A minibinder design review for acyl-CoA thioesterase YciA

The target is acyl-CoA thioesterase YciA from Pseudomonadota.

Target sequence: MQILTKSTQEIKEHDLVLKLMPMPSDSNINGHVFGGWTMSQIDIAGSILAAKIADGKVATIAVNYIQFKTPILVGDLISLYASIVKTGNTSITVSVEIYTQKRPFNHESVKAVEAKLTYVAIDKQGNSRPLTSI

Starting binder sequence: GYSPEARAVIARLRAALNEDVDGYRVEALFDPSVDAAGDLVRDPTELRWRKGDAPAESVRFPEPVAVTLTDFLRLL

Computed backbone of the complex, before any changes:
Amino acid sequence: MQILTKSTQEIKEHDLVLKLMPMPSDSNINGHVFGGWTMSQIDIAGSILAAKIADGKVATIAVNYIQFKTPILVGDLISLYASIVKTGNTSITVSVEIYTQKRPFNHESVKAVEAKLTYVAIDKQGNSRPLTSI
Amino acid sequence: GYSPEARAVIARLRAALNEDVDGYRVEALFDPSVDAAGDLVRDPTELRWRKGDAPAESVRFPEPVAVTLTDFLRLL
């Protein structure tokens, strides 16, 4: 089990992209959040950072991996952190991590998911474009 | 669209991820080829997943489909 300490959490807040709480409609009958919903949030978080780097639209072209470590439950507060791994001529590879906190949300965060995704910068027609073009 | 065989594999992944995600790893097995500028030169052609040390399951797309993984993630 991986835990984010208070001091590491302060450093990591520079990378925070999304903070949200799953609702019952996002879960199965046992309150476990659907994996597809979780993967959607990871893609959203990664694309936000990638779009900033590309200064424009991006498209997801790869899920290098998504590793589920612990379940996410309805009512958990989740924080999604994203950081740049590398860039190419048209591409941006990002790391995304999800940490969970239980009520009352003032204790250590637990890493629930880690992921790496690759995006490509795109033009108005949806074709890839260099990161340095407009 | 997806073949019937691909849909069956995707449905198994969706069901697994909607029941218990603990220990699952989802990968797209596309080792992006990079050109001299360091950029990606091929679209993903395969989706893989496994739980723990179990053998991986996968699906191949018969031809490049520019939005396959993005659309796929939205279906799960």
């Amino acid at each position: 089990m991986q835990i984010l300490t208070k001091s590491t959490q302060e450093i990591k807040e520079h990378d925070l992209v999304l903070k949200l709480m799953p609702m019952p409609s996002d879960s199965n009958i046992n309150g476990h959040v659907f994996g597809g919903w979780t993967m959607s949030q990871i893609d959203i978080a990664g694309s936000i950072l990638a779009a900033k780097i590309a200064d424009g639209k991006v498209a997801t072209i790869a899920v290098n991996y998504i590793q589920f470590k612990t379940p996410i439950l309805v009512g958990d507060l989740i924080s999604l952190y994203a950081s740049i791994v590398k860039t190419g001529n048209t591409s941006i590879t990002v790391s995304v991590e999800i940490y969970t906190q239980k009520r009352p949300f003032n204790h250590e965060s637990v890493k629930a998911v880690e992921a790496k995704l690759t995006y490509v910068a795109i033009d108005k027609q949806g074709n890839s474009r260099p990161l340095t073009s407009i | 669209g997806y073949s019937p065989e691909a849909r069956a594999v995707i449905a198994r992944l969706r069901a697994a991820l909607n029941e218990d995600v603990d220990g699952y790893r989802v990968e797209a097995l596309f080792d992006p080829s990079v050109d001299a500028a360091g950029d990606l030169v091929r679209d993903p052609t395969e989706l893989r997943w496994r739980k723990g040390d179990a053998p991986a399951e996968s699906v191949r797309f018969p031809e490049p489909v520019a939005v396959t993984l993005t659309d796929f993630l939205r279906l799960l």

Every structure and binding effect described here is a computational prediction, not a measurement.

With D39->Y in place, the binder is predicted to hold the target more loosely. Binder D39, on the second strand, has no lasting contact with the target, and the tyrosine variant cannot be placed reliably, so contacts do not explain the loss. The starting design remains the baseline.

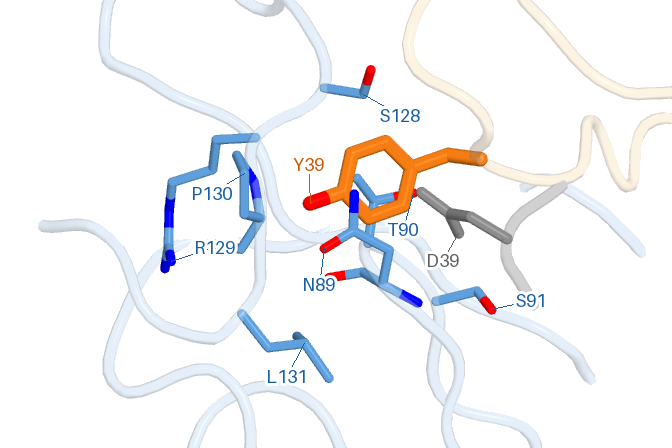
D39->Y is laid onto the earlier pose near target N89 to S91 and S128 to L131, with the old side chain gray, the new one orange and target residues blue. Here and below, any dashes link polar atoms that lie close in one sampled model; a bond that most other predictions lack is treated as absent in the text.

The next candidate pairs R25->S with L40->D, and the computed result is a loss of binding. In the baseline, binder R25 on the first strand lies against target Y65 and hydrogen-bonds to Q67, while binder L40 on the second strand grazes target I61. The variant has no dependable pose. Either shortening the arginine or putting a charge in place of the leucine could be responsible, and neither mutation is kept.

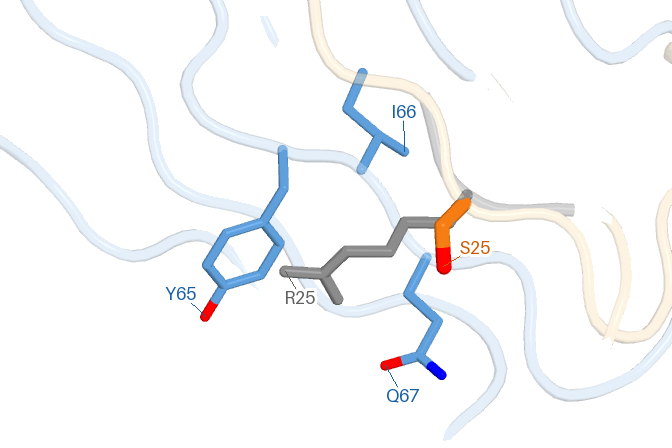
R25->S is shown beside target Y65, I66 and Q67.

L17->P together with R25->D: a probable impairment of binding. Binder L17, in the first helix, rests on target G35 and F68 and shares a backbone hydrogen bond with G35. Proline may distort that helix, and aspartate lacks the reach of arginine, but without a reliable pose both explanations are inferences. The baseline stands.

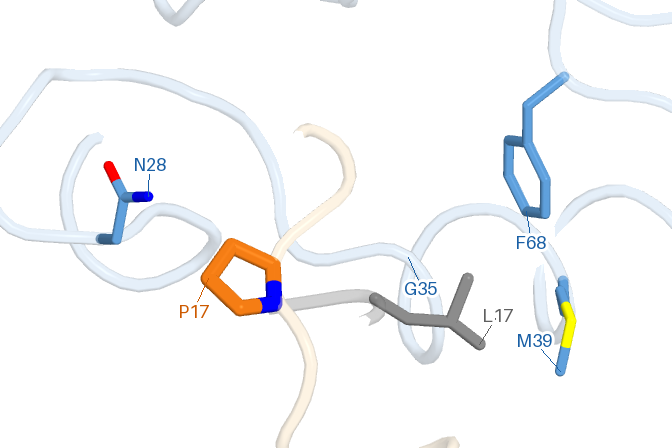
L17->P is overlaid on the earlier pose among target N28, G35, M39 and F68.

Swapped into the baseline, D22->S and R42->E greatly boost predicted binding. Binder R42, on the second strand, has no steady partner, whereas glutamate hydrogen-bonds to the backbone of target T60. Serine at binder loop position 22, like aspartate before it, only brushes the target around K69 and T70.

The pose shifts, bringing binder L29 onto target A62 and binder F30 onto target T60, with a new backbone hydrogen bond from F30 to target I61. Longer strand pairing plausibly helps, though this comparison cannot divide the credit. Both mutations enter the baseline.

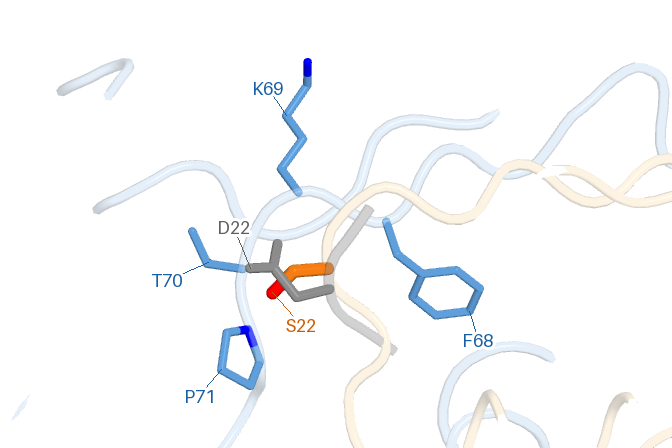
D22->S is shown with target F68, K69, T70 and P71.

Compared with this baseline, the binder carrying Y24->L and F30->Y shows a large loss of predicted affinity. On the first strand, L24 keeps the backbone bonds to target Q67 and F68 and adds packing against F68. Binder Y30 touches target I61 and A62 but gives up T60, V63 and the backbone bond to I61. The pose moves, and binder P32 and L40 leave target A59. The added hydroxyl may fit poorly, but its effect is not isolated. Both mutations are dropped.

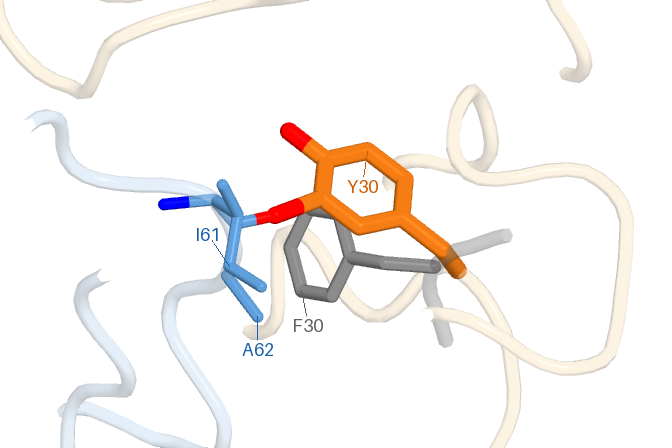
F30->Y is shown near target I61 and A62, with the old binder laid onto the new pose.

Once N18->T and L40->F are introduced, the modelled binding is much looser. In the first helix, threonine keeps the contacts with target N28 and F34 but loses asparagine's hydrogen bond to the G35 backbone. Binder L40 sits against target A59 and I122 in the baseline, while phenylalanine finds no stable contact and the pose shifts. The ring may be too bulky there, although either mutation could contribute. Neither is retained.

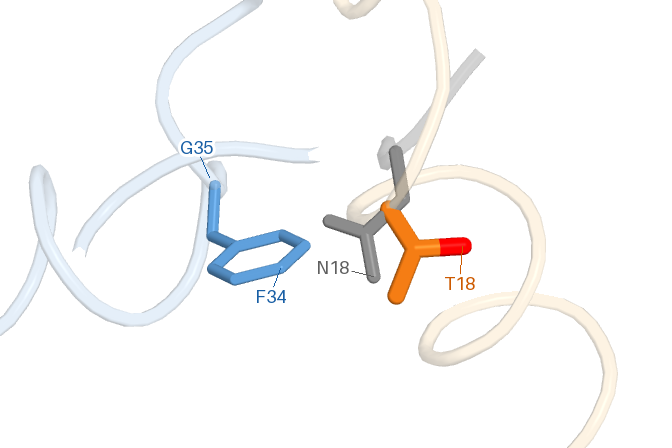
N18->T is shown next to target F34 and G35.

For the candidate with N18->D and A66->G, the prediction is a gain in binding over the baseline. Aspartate also keeps target N28 and F34 and loses the bond to G35, which suggests that bond is dispensable. The backbone of binder E19 gains a hydrogen bond to target N28. Binder loop position 66 makes no steady contact with either side chain, so the source of the gain is uncertain. Both mutations are carried forward.

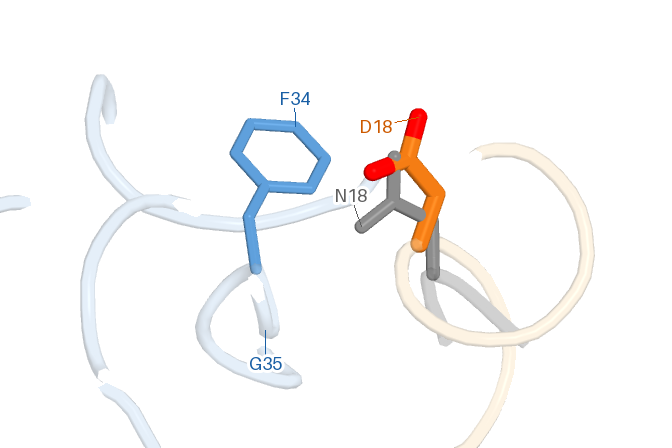
N18->D is shown next to target F34 and G35.

L29->E on its own: probably a wash for binding. Leucine on the binder's first strand lies against target A62, while glutamate only skims I61 and A62. That small hydrophobic contact appears to matter little, and the baseline keeps L29.

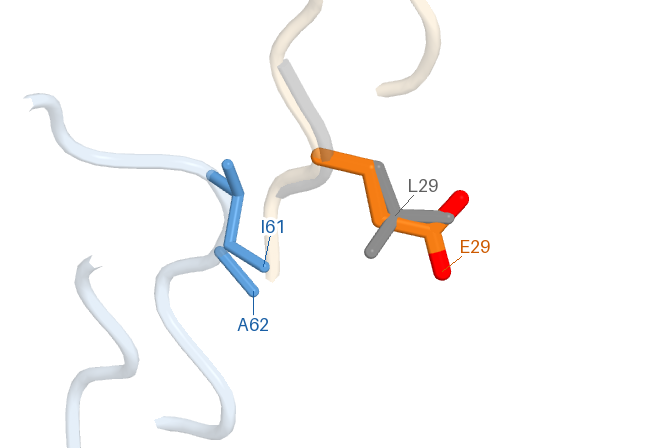
L29->E is shown alongside target I61 and A62.

Placed in the baseline, F30->L severely impairs predicted binding. Phenylalanine covers target T60 and I61 and pairs its backbone with I61, whereas leucine manages only a glancing contact with V63. Binder L29 also loses target A62 and binder L73 loses target S40, although binder T70 gains a hydrogen bond to target D43. Hydrophobicity alone seems insufficient, and the flat ring probably helps seat the strand. F30 stays.

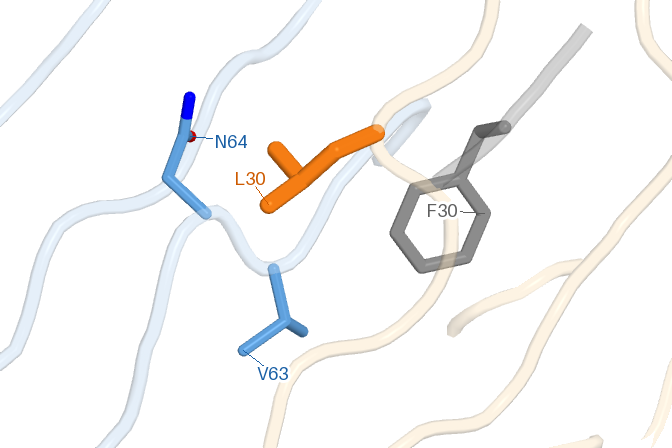
F30->L is shown near target V63 and N64, with the old binder laid onto the new pose.

Relative to the baseline, the binder carrying L69->S shows a gain in predicted affinity. Leucine in the second helix presses against target D43 and T60, both polar. Serine hydrogen-bonds to both and still packs against T60, so a small hydroxyl appears to suit this patch better than a hydrocarbon. Elsewhere, binder D18 trades target F34 for closer contact with N28, and binder L17 and E19 lose their backbone bonds to the target. S69 joins the baseline.

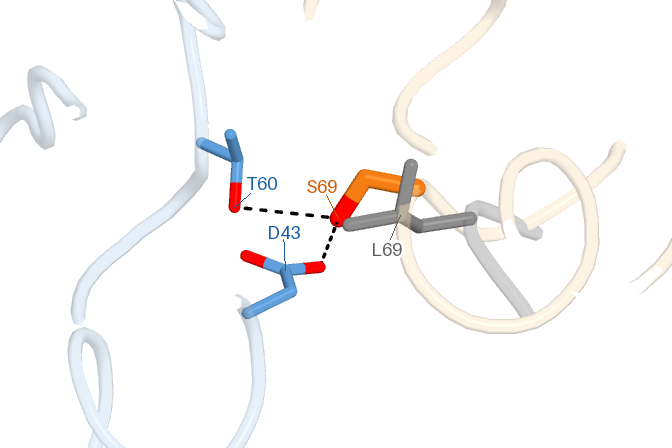
L69->S is shown with target D43 and T60.

With R25->L and V26->W installed, the binder is expected to bind far more loosely. In the baseline, binder R25 rests on target Y65, and binder V26 meets target M39 while pairing its backbone with I66. Tryptophan may be too large to let the strands meet, but the variant yields no trustworthy pose and the arginine is lost too. Both mutations are set aside.

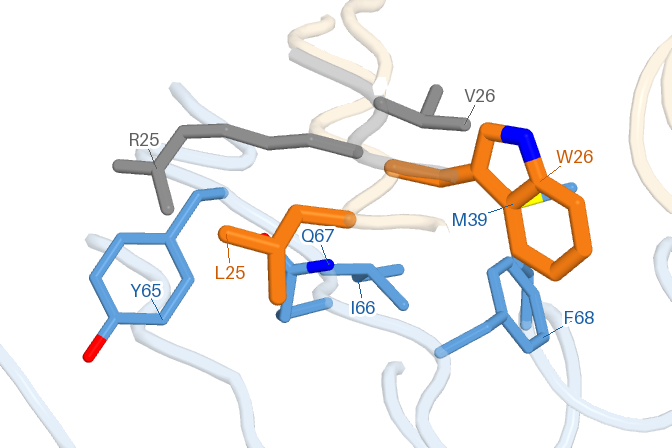
V26->W and R25->L are laid onto the earlier pose beside target M39 and Y65 to F68.

Another candidate combines F30->L with T70->S, and the computed result is a large loss of binding. Here L30 retains target I61, including the backbone bond, but misses T60. Binder T70, in the second helix, touches target S40 and I44 and hydrogen-bonds to D43, none of which serine sustains. Since F30->L is already very costly alone, the serine's share is unknown. The baseline is unchanged.

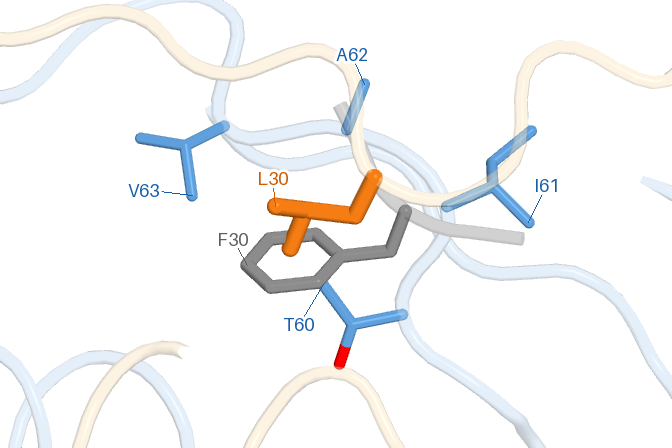
F30->L is shown against target T60, I61, A62 and V63.

V21->P in the loop before the binder's first strand: probably no change in binding. Proline lies against target F68 and P71 just as valine does, and binder L17 picks up contact with target G35. Either compact nonpolar residue seems adequate, and V21 remains.

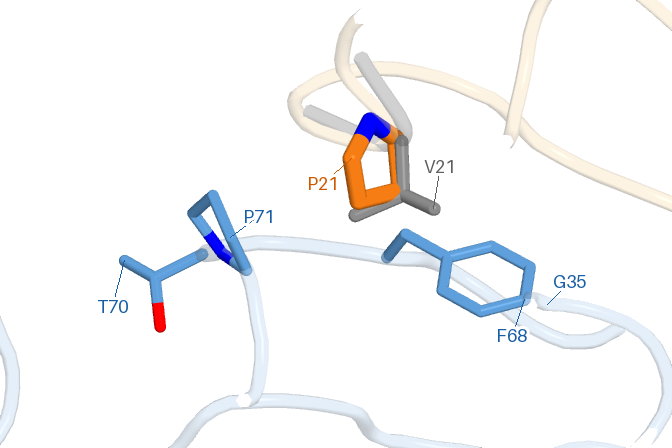
V21->P is shown among target G35, F68, T70 and P71.

Introduced together, E27->N and R74->S sharply reduce modelled binding. On the first strand, asparagine exchanges glutamate's packing against target Y65 for a hydrogen bond to the N64 backbone. In the second helix, serine loses arginine's salt bridge to target D26. The pose shifts, and binder V21 leaves target P71. The missing charge pair is a plausible cause, but neither mutation is tested alone, and neither is kept.

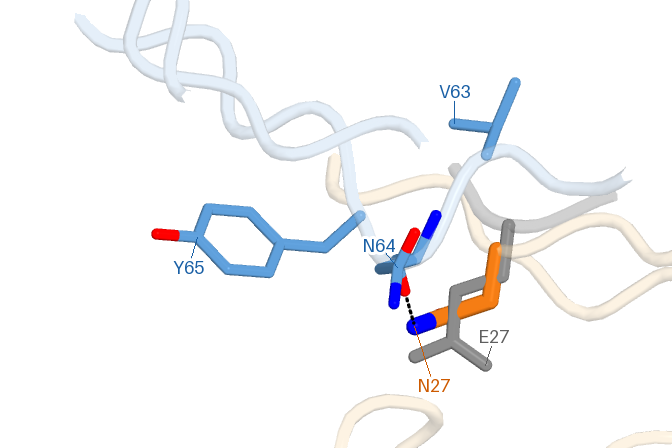
E27->N is shown beside target V63, N64 and Y65.

Against the baseline, the binder with L29->R and T70->A shows a steep drop in predicted affinity. Arginine makes only faint contact with target I61 and A62. Alanine has no hydroxyl to offer target D43 and no longer reaches S40 or I44. The earlier tolerance of glutamate at binder position 29 points toward the lost threonine, although arginine could carry its own penalty. Both mutations are discarded.

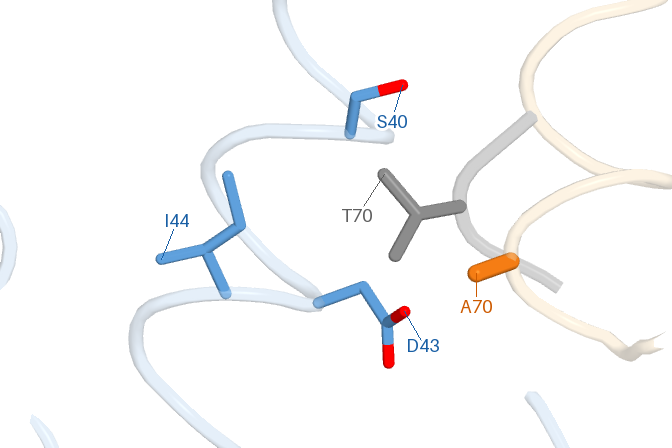
T70->A is shown with target S40, D43 and I44.

Once V34->I is made, the binder is predicted to bind about as before. Valine, far along the first strand, touches target G126, and the larger isoleucine also reaches Q125. The extra contact with this target loop brings no evident benefit, so V34 stays.

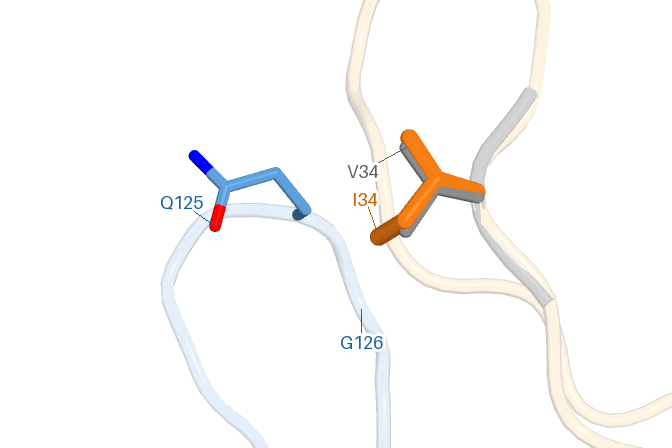
V34->I is shown near target Q125 and G126.

For E27->H combined with L40->M, computed binding is roughly level with the baseline. Histidine leaves target Y65 and hydrogen-bonds to the backbone of V63 and N64. Methionine preserves the packing against target A59 and I122 and extends to G126, perhaps because a flexible chain adapts more readily than a ring. Binder R25 gains a bond to target Q67 while binder S22 loses its bond to target K69. These changes may offset one another, and the baseline stands.

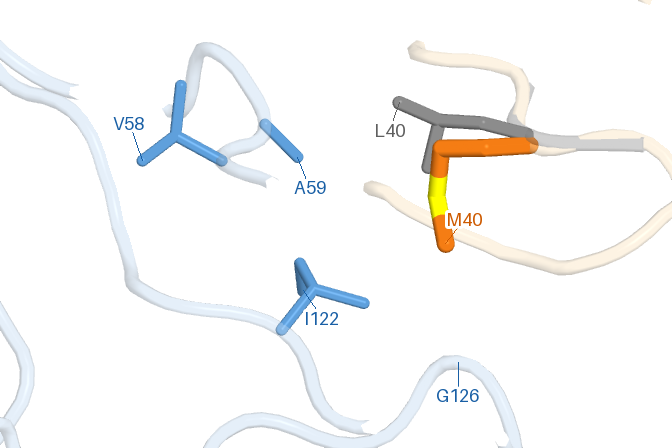
L40->M is shown among target V58, A59, I122 and G126.

S22->D, restoring the starting residue: a probable large impairment of binding. The binder's serine hydrogen-bonds to the backbone of target K69, while aspartate simply rests against P71. Binder V21 loses target P71, and the binder's D18 side chain loses target N28. Serine can donate a hydrogen bond where a charged aspartate cannot, which may explain the preference. This single mutation shows that position 22 matters in its own right in this baseline, and S22 is retained.

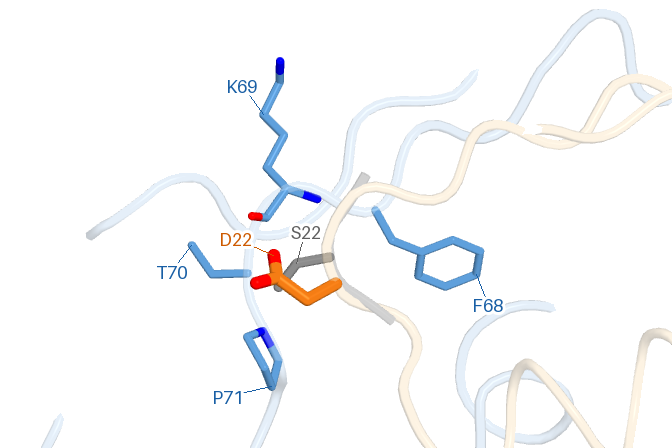
S22->D is shown with target F68, K69, T70 and P71.

Swapped into the baseline, E27->L and L29->I leave predicted binding essentially unaltered. Binder L27 lies against target N64 instead of Y65, and binder I29 only grazes target I61 and A62. Again binder R25 gains target Q67 as binder S22 loses its bond to target K69, so that bond alone may not account for serine's value. Neither mutation is carried forward.

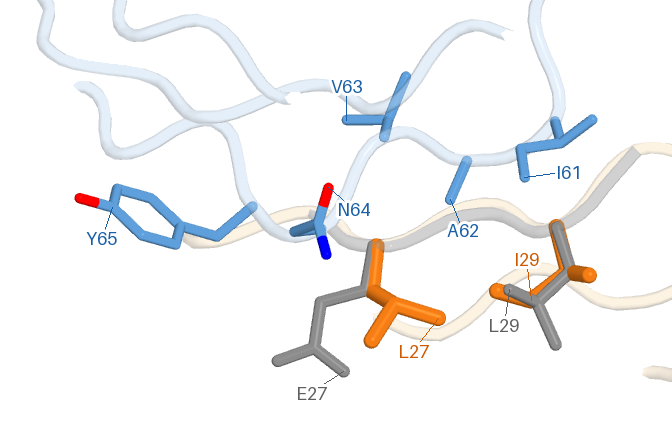
E27->L and L29->I are shown along target I61 to Y65.

The best design overall carries N18->D, D22->S, R42->E, A66->G and L69->S. It is predicted to bind far better than the start, and its interface is modelled with confidence.

Final binder sequence: GYSPEARAVIARLRAALDEDVSGYRVEALFDPSVDAAGDLVEDPTELRWRKGDAPAESVRFPEPVGVTSTDFLRLL

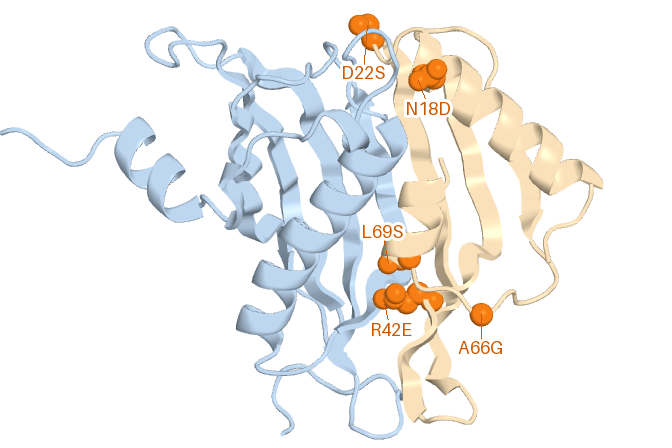
The final complex is shown with the target pale blue, the binder pale orange and the side chains that differ from the start as orange spheres.

The predictions favor a binder that pairs a strand with the target's own, through backbone bonds from binder G23, Y24, V26, A28 and F30 to target F68, I66, V63 and I61. Phenylalanine is preferred at binder position 30, against target T60 and I61. In the preceding binder loop, position 22 favors serine over aspartate, and position 21 accepts valine or proline.

In the binder's second helix, the models favor a small hydroxyl at position 69 to meet target D43 and T60. Paired mutations give less direct support for binder T70 beside target D43, binder R74 opposite target D26, binder E42 at the target T60 backbone, and binder D18 near target N28. The same caution applies to a compact residue at binder position 26 and to leucine or methionine at binder position 40, facing target A59 and I122.

Binder positions 27, 29 and 34 tolerate some substitutions without a predicted gain. The clearest changes to avoid in the binder are leucine at 30, aspartate at 22 and a return to leucine at 69. Proline at 17 and large aromatics at 26, 39 or 40 also appear only in candidates predicted to bind worse, as do tyrosine at 30 and every tested replacement of binder R25, T70 or R74.